Researcher: The target is a bacterial BrnT family toxin: MKIECNPAKDKINQKKHGISLAAAAGMDWSRATIIQDERYDYGEDRYWVVDYIDNGKRLYILACTMQGQIIRAISLRKANKREVKRYGKQD

The starting design is this antibody Fv: VH: QVQLQESGGDLVKPGGSLRLSCAASGFELKFAEMNWVRQAPGKGLEWLSSINTNGRTINYADSVKGRFTISRDNAKNSLYLQMNSLRAEDTAVYYCARDYFKYLDTYALKYWGQGTLVTVSS VL: QSALTQPPSASGSPGQSVTISCTGTSSDVENLEDASWYQQHPGKAPKLMIYEVSKRPSGVPDRFSGSKSGNTASLTVSGLQAEDEADYFCSSVLSNNALVFGGGTKLTVL

The two are predicted to dock like this:
Amino acid sequence: MKIECNPAKDKINQKKHGISLAAAAGMDWSRATIIQDERYDYGEDRYWVVDYIDNGKRLYILACTMQGQIIRAISLRKANKREVKRYGKQD
Amino acid sequence: QVQLQESGGDLVKPGGSLRLSCAASGFELKFAEMNWVRQAPGKGLEWLSSINTNGRTINYADSVKGRFTISRDNAKNSLYLQMNSLRAEDTAVYYCARDYFKYLDTYALKYWGQGTLVTVSS
Amino acid sequence: QSALTQPPSASGSPGQSVTISCTGTSSDVENLEDASWYQQHPGKAPKLMIYEVSKRPSGVPDRFSGSKSGNTASLTVSGLQAEDEADYFCSSVLSNNALVFGGGTKLTVL
């Protein structure tokens, strides 16, 4: 699994969310929750990836496209309270 | 053209078991969260269970917990409901339904199958 | 029985507006910010009409509108038409992430 990011989108993501798109490489891609993004008609299939990064305690949301083994990152942000409730670890 | 088709509804005796299937087409099941909902004849809707995209998060309504098991086979694009220890009150039309992911925290079911009838009677 | 209470029936004449209520009856029903409404014609699967209180999926006419106040969500059907005669169910998420439906309201067009 290889993470690709547009440098311009990475700058926007760092300004808006305080994290580089490259940090998505720290997700556990074998266990991550992947959901089809239905927000808009993008003209391409887009996904949300929901996971923790580097075995940390904070849940993140990656918006991306997928083409084979290549993940093209679009945005990366912290999960909000409702998303943590729904997708966070629940023992 | 998302489509869901339930099958496996039948007449069974109390205490019996039945396995329902839901075939999905027009989307890849591995990227969707799925639900089972039932409706007793002349009655309202009852949500039963949900399963996330990789099967790691599963929820059940109290009425079926311990008796029903939701599962998915993403390679076959199919959802299942194993129903054990069936009771007369389990008589219903059973629907599979896909979550509407307009937002990650949307709790709405946009896509439904046509339903399959389960009758539990002596 | 349900954590959401709806009137069992409602009626109106063509062209009128009808409002159907959905009230949370349990502390497990959080503030109804995720309230949804489904329309069901006889023998058919439910159809999502409103999600997140007031939002319409594509293809749902704007004469269907939703709102909430406190622990009560409302569906308003304006410009009532014969095809609006159906059962209407509200839903919400419980504090344990389970989904719950109201008991349903049969809407009759006179």

Modeller: Every structure and binding outcome here comes from computation rather than experiment.

Researcher: With each chain numbered sequentially, can you tell me whether VH F31Y plus VL D34N damages the interface?

Modeller: No, predicted binding holds, and the starting design remains the current lead. In CDR-H1, either ring at VH 31 rests against target I34, Q36 and Y47, with a main-chain hydrogen bond to Q36, so the hydroxyl appears to add little. VL 34 only grazes target R82 as either residue.

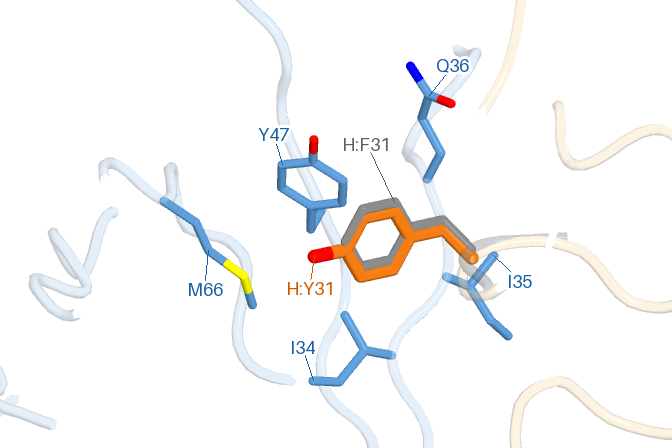
VH F31Y is shown near target I34, Q36 and Y47, with the old side chain gray, the new one orange and target residues blue. These views use one predicted model apiece and draw its polar contacts as dashes; a bond that most other predictions lack is treated as absent in the text.

Researcher: How would binding shift with VH Y107T?

Modeller: It is predicted to weaken, so the tyrosine stays. VH Y107, in CDR-H3, lies against R86 on a target helix. The variant cannot be placed reliably, so I can only infer that threonine is a poor replacement for a broad ring beside arginine.

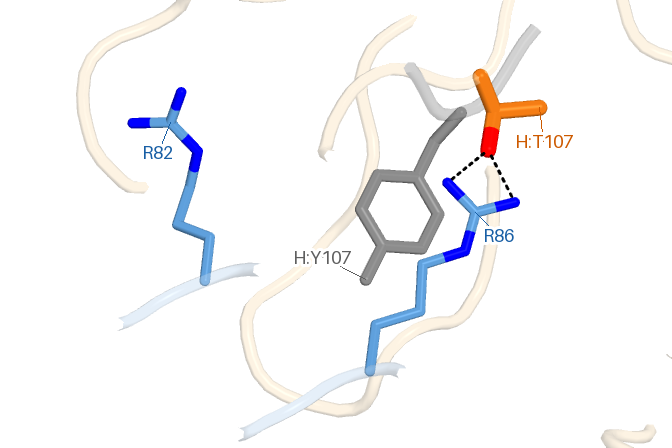
VH Y107T is shown with target R82 and R86.

Researcher: How does VH N52S compare with the current lead?

Modeller: It roughly matches it in the predictions and is not carried forward. VH N52, in CDR-H2, only brushes target T33, and serine makes no lasting contact, so there seems little to lose.

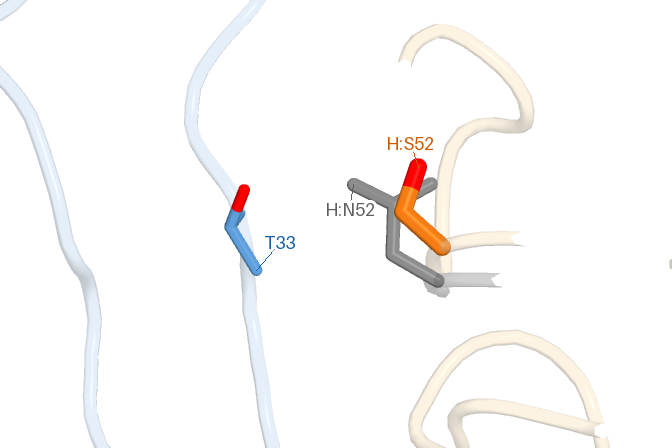
VH N52S is shown with target T33.

Researcher: Does VH R56Y with VH Y107D favour binding or disfavour it?

Modeller: The pair disfavours predicted binding and is dropped. In the current lead, VH R56 in CDR-H2 leans on target R31, and VH Y107 on target R86. The variant's placement is too uncertain to describe new contacts. Losing the ring may again hurt, but I cannot separate the substitutions.

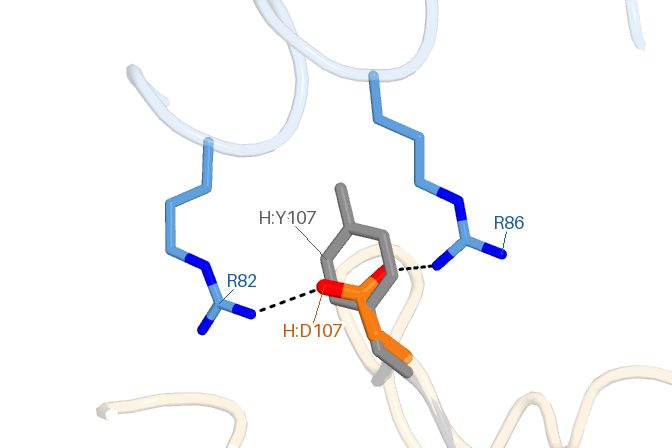
VH Y107D is shown with target R82 and R86.

Researcher: Hypothetically, would VH F101N make binding worse or better?

Modeller: Better, as modelled, and this variant becomes the current lead. In CDR-H3, VH F101 sits against target I35 and R86. Asparagine keeps the I35 contact and the main-chain pairing with target E38, and now also nestles against E38 and hydrogen bonds to it again through its own backbone. Elsewhere, VH E33 gains packing and a hydrogen bond with target Y87, and VL N97 a hydrogen bond to target K85. A smaller, polar residue may let the surrounding loops settle closer.

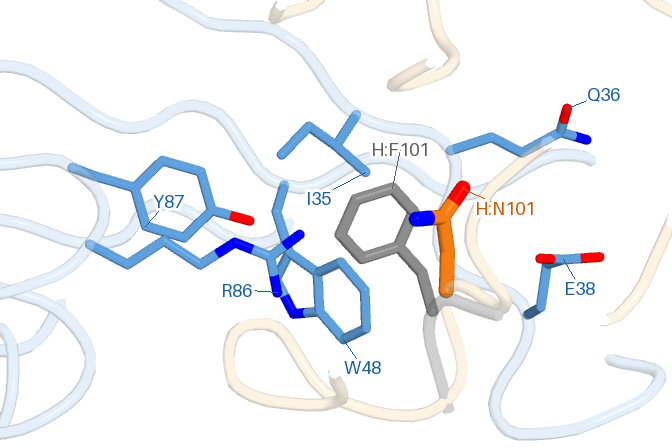
VH F101N is shown with target I35, Q36, E38, R86 and Y87.

Researcher: Does VH D99Y together with VH Y107W damage the interface?

Modeller: No, it is expected to benefit binding, and both enter the current lead. VH 99, in CDR-H3, gives up a salt bridge with target R86 and only skims E38 and R86. VH W107 keeps the contact with R86, offering a wider aromatic face, which generally suits arginine. VH F31 also gains contact with target I35, and VH Y111 with target E38. The salt bridge seems dispensable here, though neither substitution can take the credit alone.

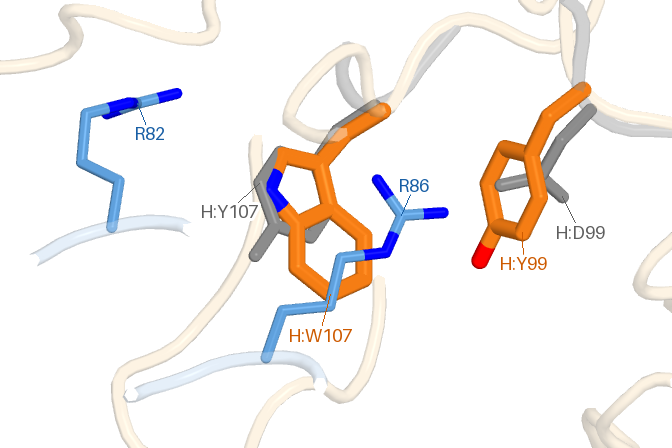
VH Y107W and D99Y are shown with target R82 and R86.

Researcher: How would binding shift if the binder now took on VH F31Y and VL D34E?

Modeller: Predicted binding hardly moves, so neither is kept. Tyrosine again reproduces the contacts of VH F31. The longer VL E34, in CDR-L1, turns a glancing contact with target R82 into a salt bridge, yet the variant gains nothing evident. The cost of pulling charges out of water may offset the attraction.

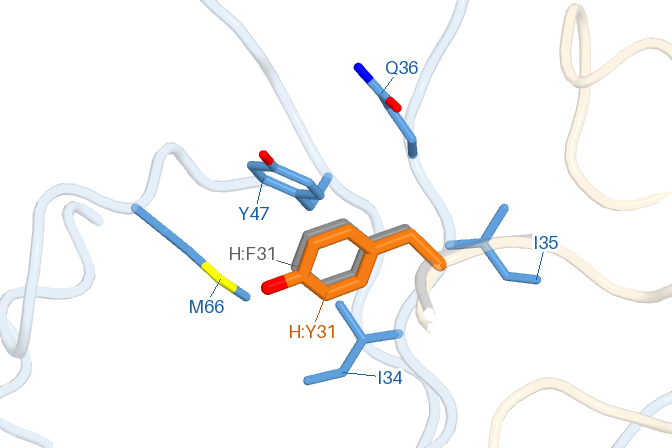
VH F31Y is shown with target I34, I35, Q36, Y47 and M66.

Researcher: Evaluate VH L104R with VL D34H against the current lead.

Modeller: It is predicted to underperform by a wide margin and is discarded. VH L104, in CDR-H3, fits among target I35, W48, V50, I61, E83 and Y87, a largely hydrophobic pocket between strands and helix. Arginine retains the packing with W48 and forms a salt bridge with E83, but loses the other packing and brings its charge near target R39 and R77. That probably outweighs the new hydrogen bond from VL H34 to target R82, although the substitutions are not tested apart.

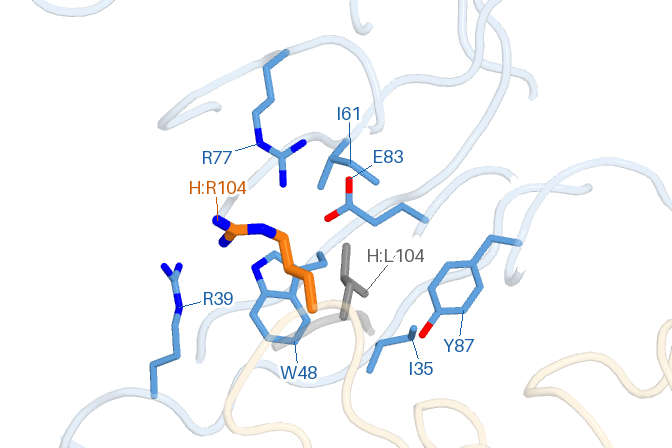
VH L104R is shown with target I35, R39, W48, I61, R77, E83 and Y87.

Researcher: Does VH L104D favour binding or disfavour it?

Modeller: It strongly disfavours modelled binding, so leucine stays. Aspartate holds none of the pocket contacts, and neighbouring VH D105 loses its packing and salt bridge with target R82. Variants with either charge at VH 104 fare badly, which suggests the pocket needs a nonpolar side chain.

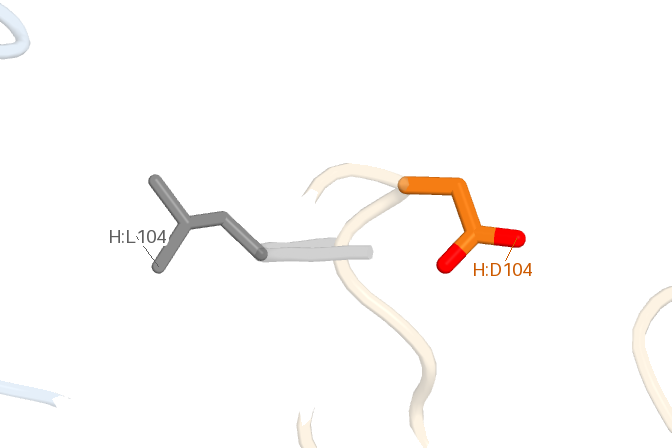
VH L104D is shown with the old binder laid onto the new pose and no target residue close enough to draw.

Researcher: Would VH Y99F with VH D105T make binding worse or better?

Modeller: Better, by prediction, and both join the current lead. VH 99 still only skims target E38 and R86. VH T105 loses the salt bridge with target R82 but keeps its backbone hydrogen bond and packing there, and also reaches target E83. A neutral residue may sit more comfortably beside that glutamate, though removing the hydroxyl at VH 99 could also contribute.

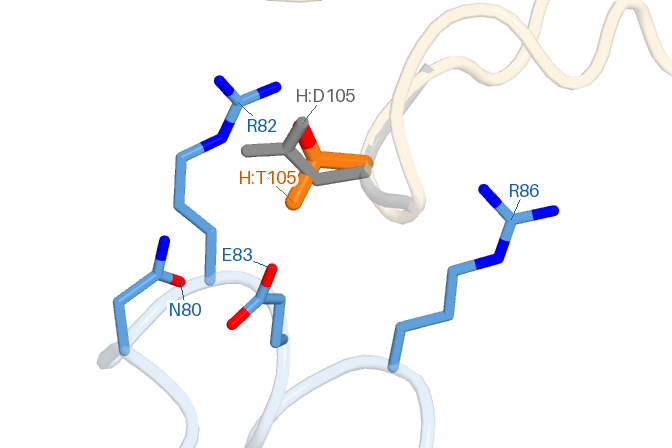
VH D105T is shown with target N80, R82, E83 and R86.

Researcher: Can you tell me whether VH R98V plus VH K102T damages the interface?

Modeller: Yes, predicted binding suffers greatly, and the current lead stands. In CDR-H3, valine loses the salt bridge from VH R98 to target E38. VH K102 lies along target R39 and hydrogen bonds to its backbone, whereas threonine scarcely reaches R39 and W48. VH Y111 also stops packing against E38. New hydrogen bonds from VH N54 and N101 apparently cannot make up for the looser hold on this target loop, and either substitution could be responsible.

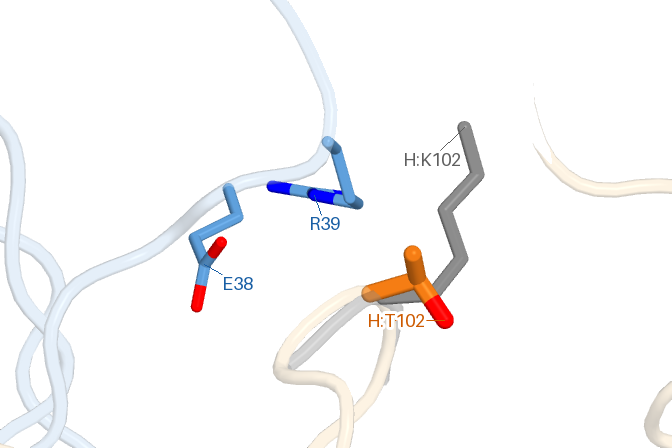
VH K102T is shown with target E38 and R39.

Researcher: How would binding shift with VL A98L?

Modeller: It is not expected to shift, and alanine stays. Neither residue at this CDR-L3 position makes persistent contact with the target, so the added bulk seems to go unused.

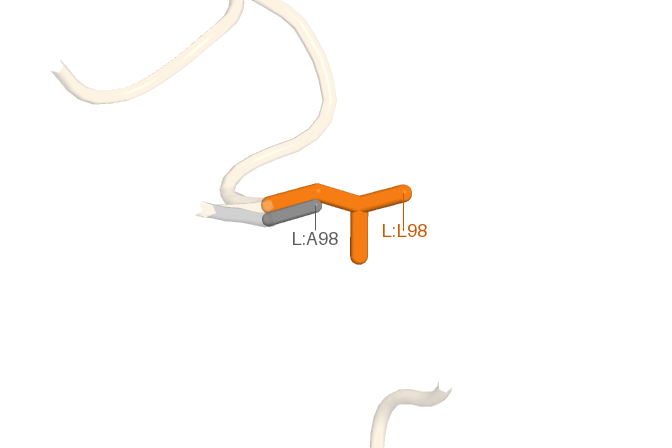
VL A98L is shown with no target residue close enough to draw.

Researcher: How does VH F99N with VH W107Y compare with the current lead?

Modeller: It underperforms in the predictions and is set aside. The direct contacts do not explain this, since VH 99 still skims target E38 and R86, and VH 107 still rests on R86. Elsewhere, VH L104 loses target I35 and VL S95 loses a hydrogen bond to target K85, while VH T53 and N54 gain bonds to the target backbone. The smaller residues may change how the binder sits.

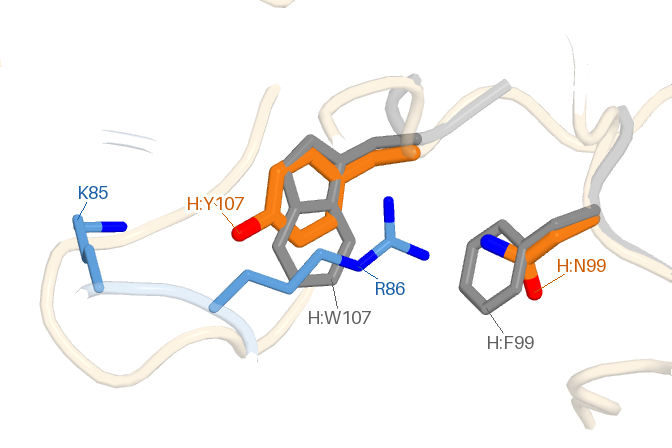
VH W107Y and F99N are shown with target K85 and R86.

Researcher: Does VH F99G with VH Y100G favour binding or disfavour it?

Modeller: It heavily disfavours computed binding, so both rings stay. VH 99 loses its light contacts, and VH 100 goes from packing against target E38 to merely grazing it. VH E33 lets go of target Y87, and VH N101 loses a backbone hydrogen bond to E38, although VL D34 gains a salt bridge with target R82. Adjacent glycines probably loosen CDR-H3 as well as removing surface.

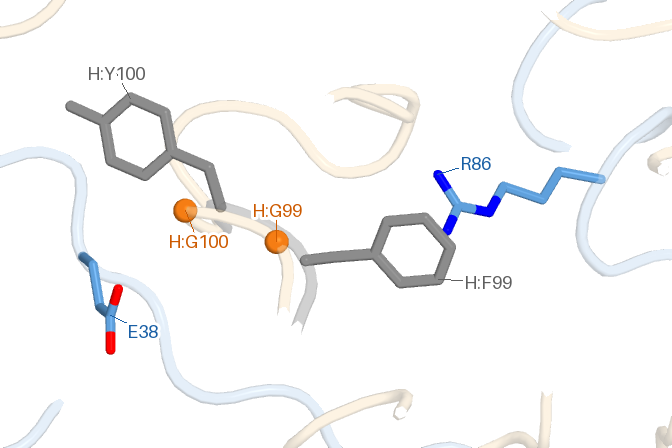
VH Y100G and F99G are shown with target E38 and R86.

Researcher: Hypothetically, would VH W107S with VH Y111L make binding worse or better?

Modeller: Far worse, as modelled, and neither is kept. Serine hardly reaches target R86, where tryptophan packs, and leucine loses the hydrogen bond and packing of VH Y111 with target E38. VL S95 also loses its bond to target K85. New contacts from VH E33, T53 and N101 do not appear to compensate for the missing CDR-H3 rings, whose separate contributions remain unknown.

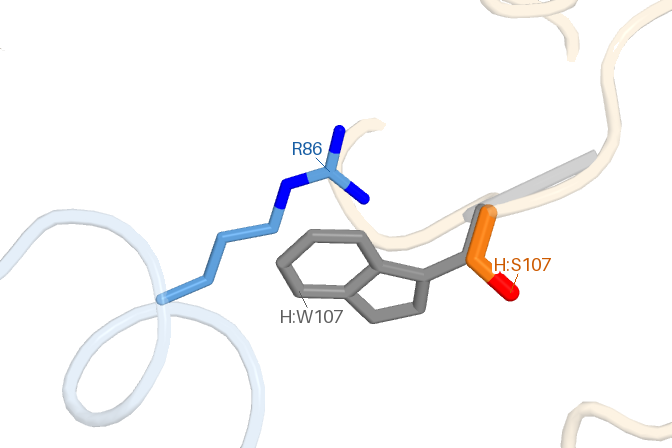
VH W107S is shown with target R86.

Researcher: Does VH E33F plus VH T106Q damage the interface?

Modeller: Yes, binding is predicted to suffer, so the current lead is unchanged. VH E33, in CDR-H1, makes a salt bridge with target R86 and a hydrogen bond to Y87. Phenylalanine rests against target T33, I35 and Y87 but supplies neither polar link. VH 106 keeps its backbone hydrogen bond to R86, making E33F the likelier cause, though it is not isolated.

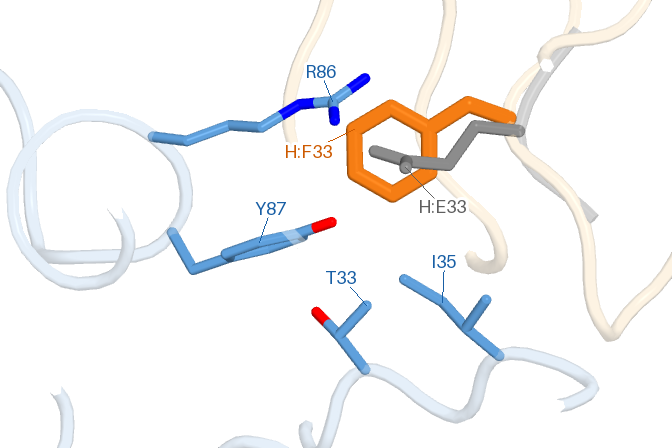
VH E33F is shown with target T33, I35, R86 and Y87.

Researcher: Which design is best overall?

Modeller: The current lead, carrying VH D99F, F101N, D105T and Y107W, has a confidently modelled interface and is predicted to bind far better than the start: VH: QVQLQESGGDLVKPGGSLRLSCAASGFELKFAEMNWVRQAPGKGLEWLSSINTNGRTINYADSVKGRFTISRDNAKNSLYLQMNSLRAEDTAVYYCARFYNKYLTTWALKYWGQGTLVTVSS VL: QSALTQPPSASGSPGQSVTISCTGTSSDVENLEDASWYQQHPGKAPKLMIYEVSKRPSGVPDRFSGSKSGNTASLTVSGLQAEDEADYFCSSVLSNNALVFGGGTKLTVL

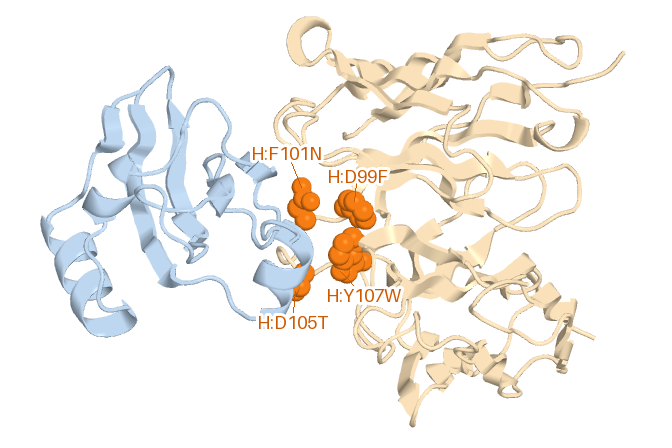
The final complex is shown with the target pale blue, the binder pale orange and side chains that differ from the start as orange spheres.

Researcher: What does this target want from a binder?

Modeller: The predictions favour an interface carried mainly by CDR-H3, with nonpolar VH L104 in the pocket around target W48. On the target helix, they favour a large aromatic at VH 107 and glutamate at VH 33 for R86, with neutral VH T105 beside R82 and E83. Target E38 and R39 are held by basic VH R98 and K102, aromatic Y100 and Y111, and small, polar N101. An aromatic at VH 99 accompanies the best designs despite little contact, and either phenylalanine or tyrosine serves at VH 31. Single substitutions support the preferences at VH 101, 104 and 107, while the rest are inferred from pairs.

The predictions argue against charge at VH 104, small residues at VH 107, paired glycines at VH 99 and 100, and stripping away the partners of target E38 and R39. A new salt bridge alone promises no predicted gain, least of all when it replaces hydrophobic packing.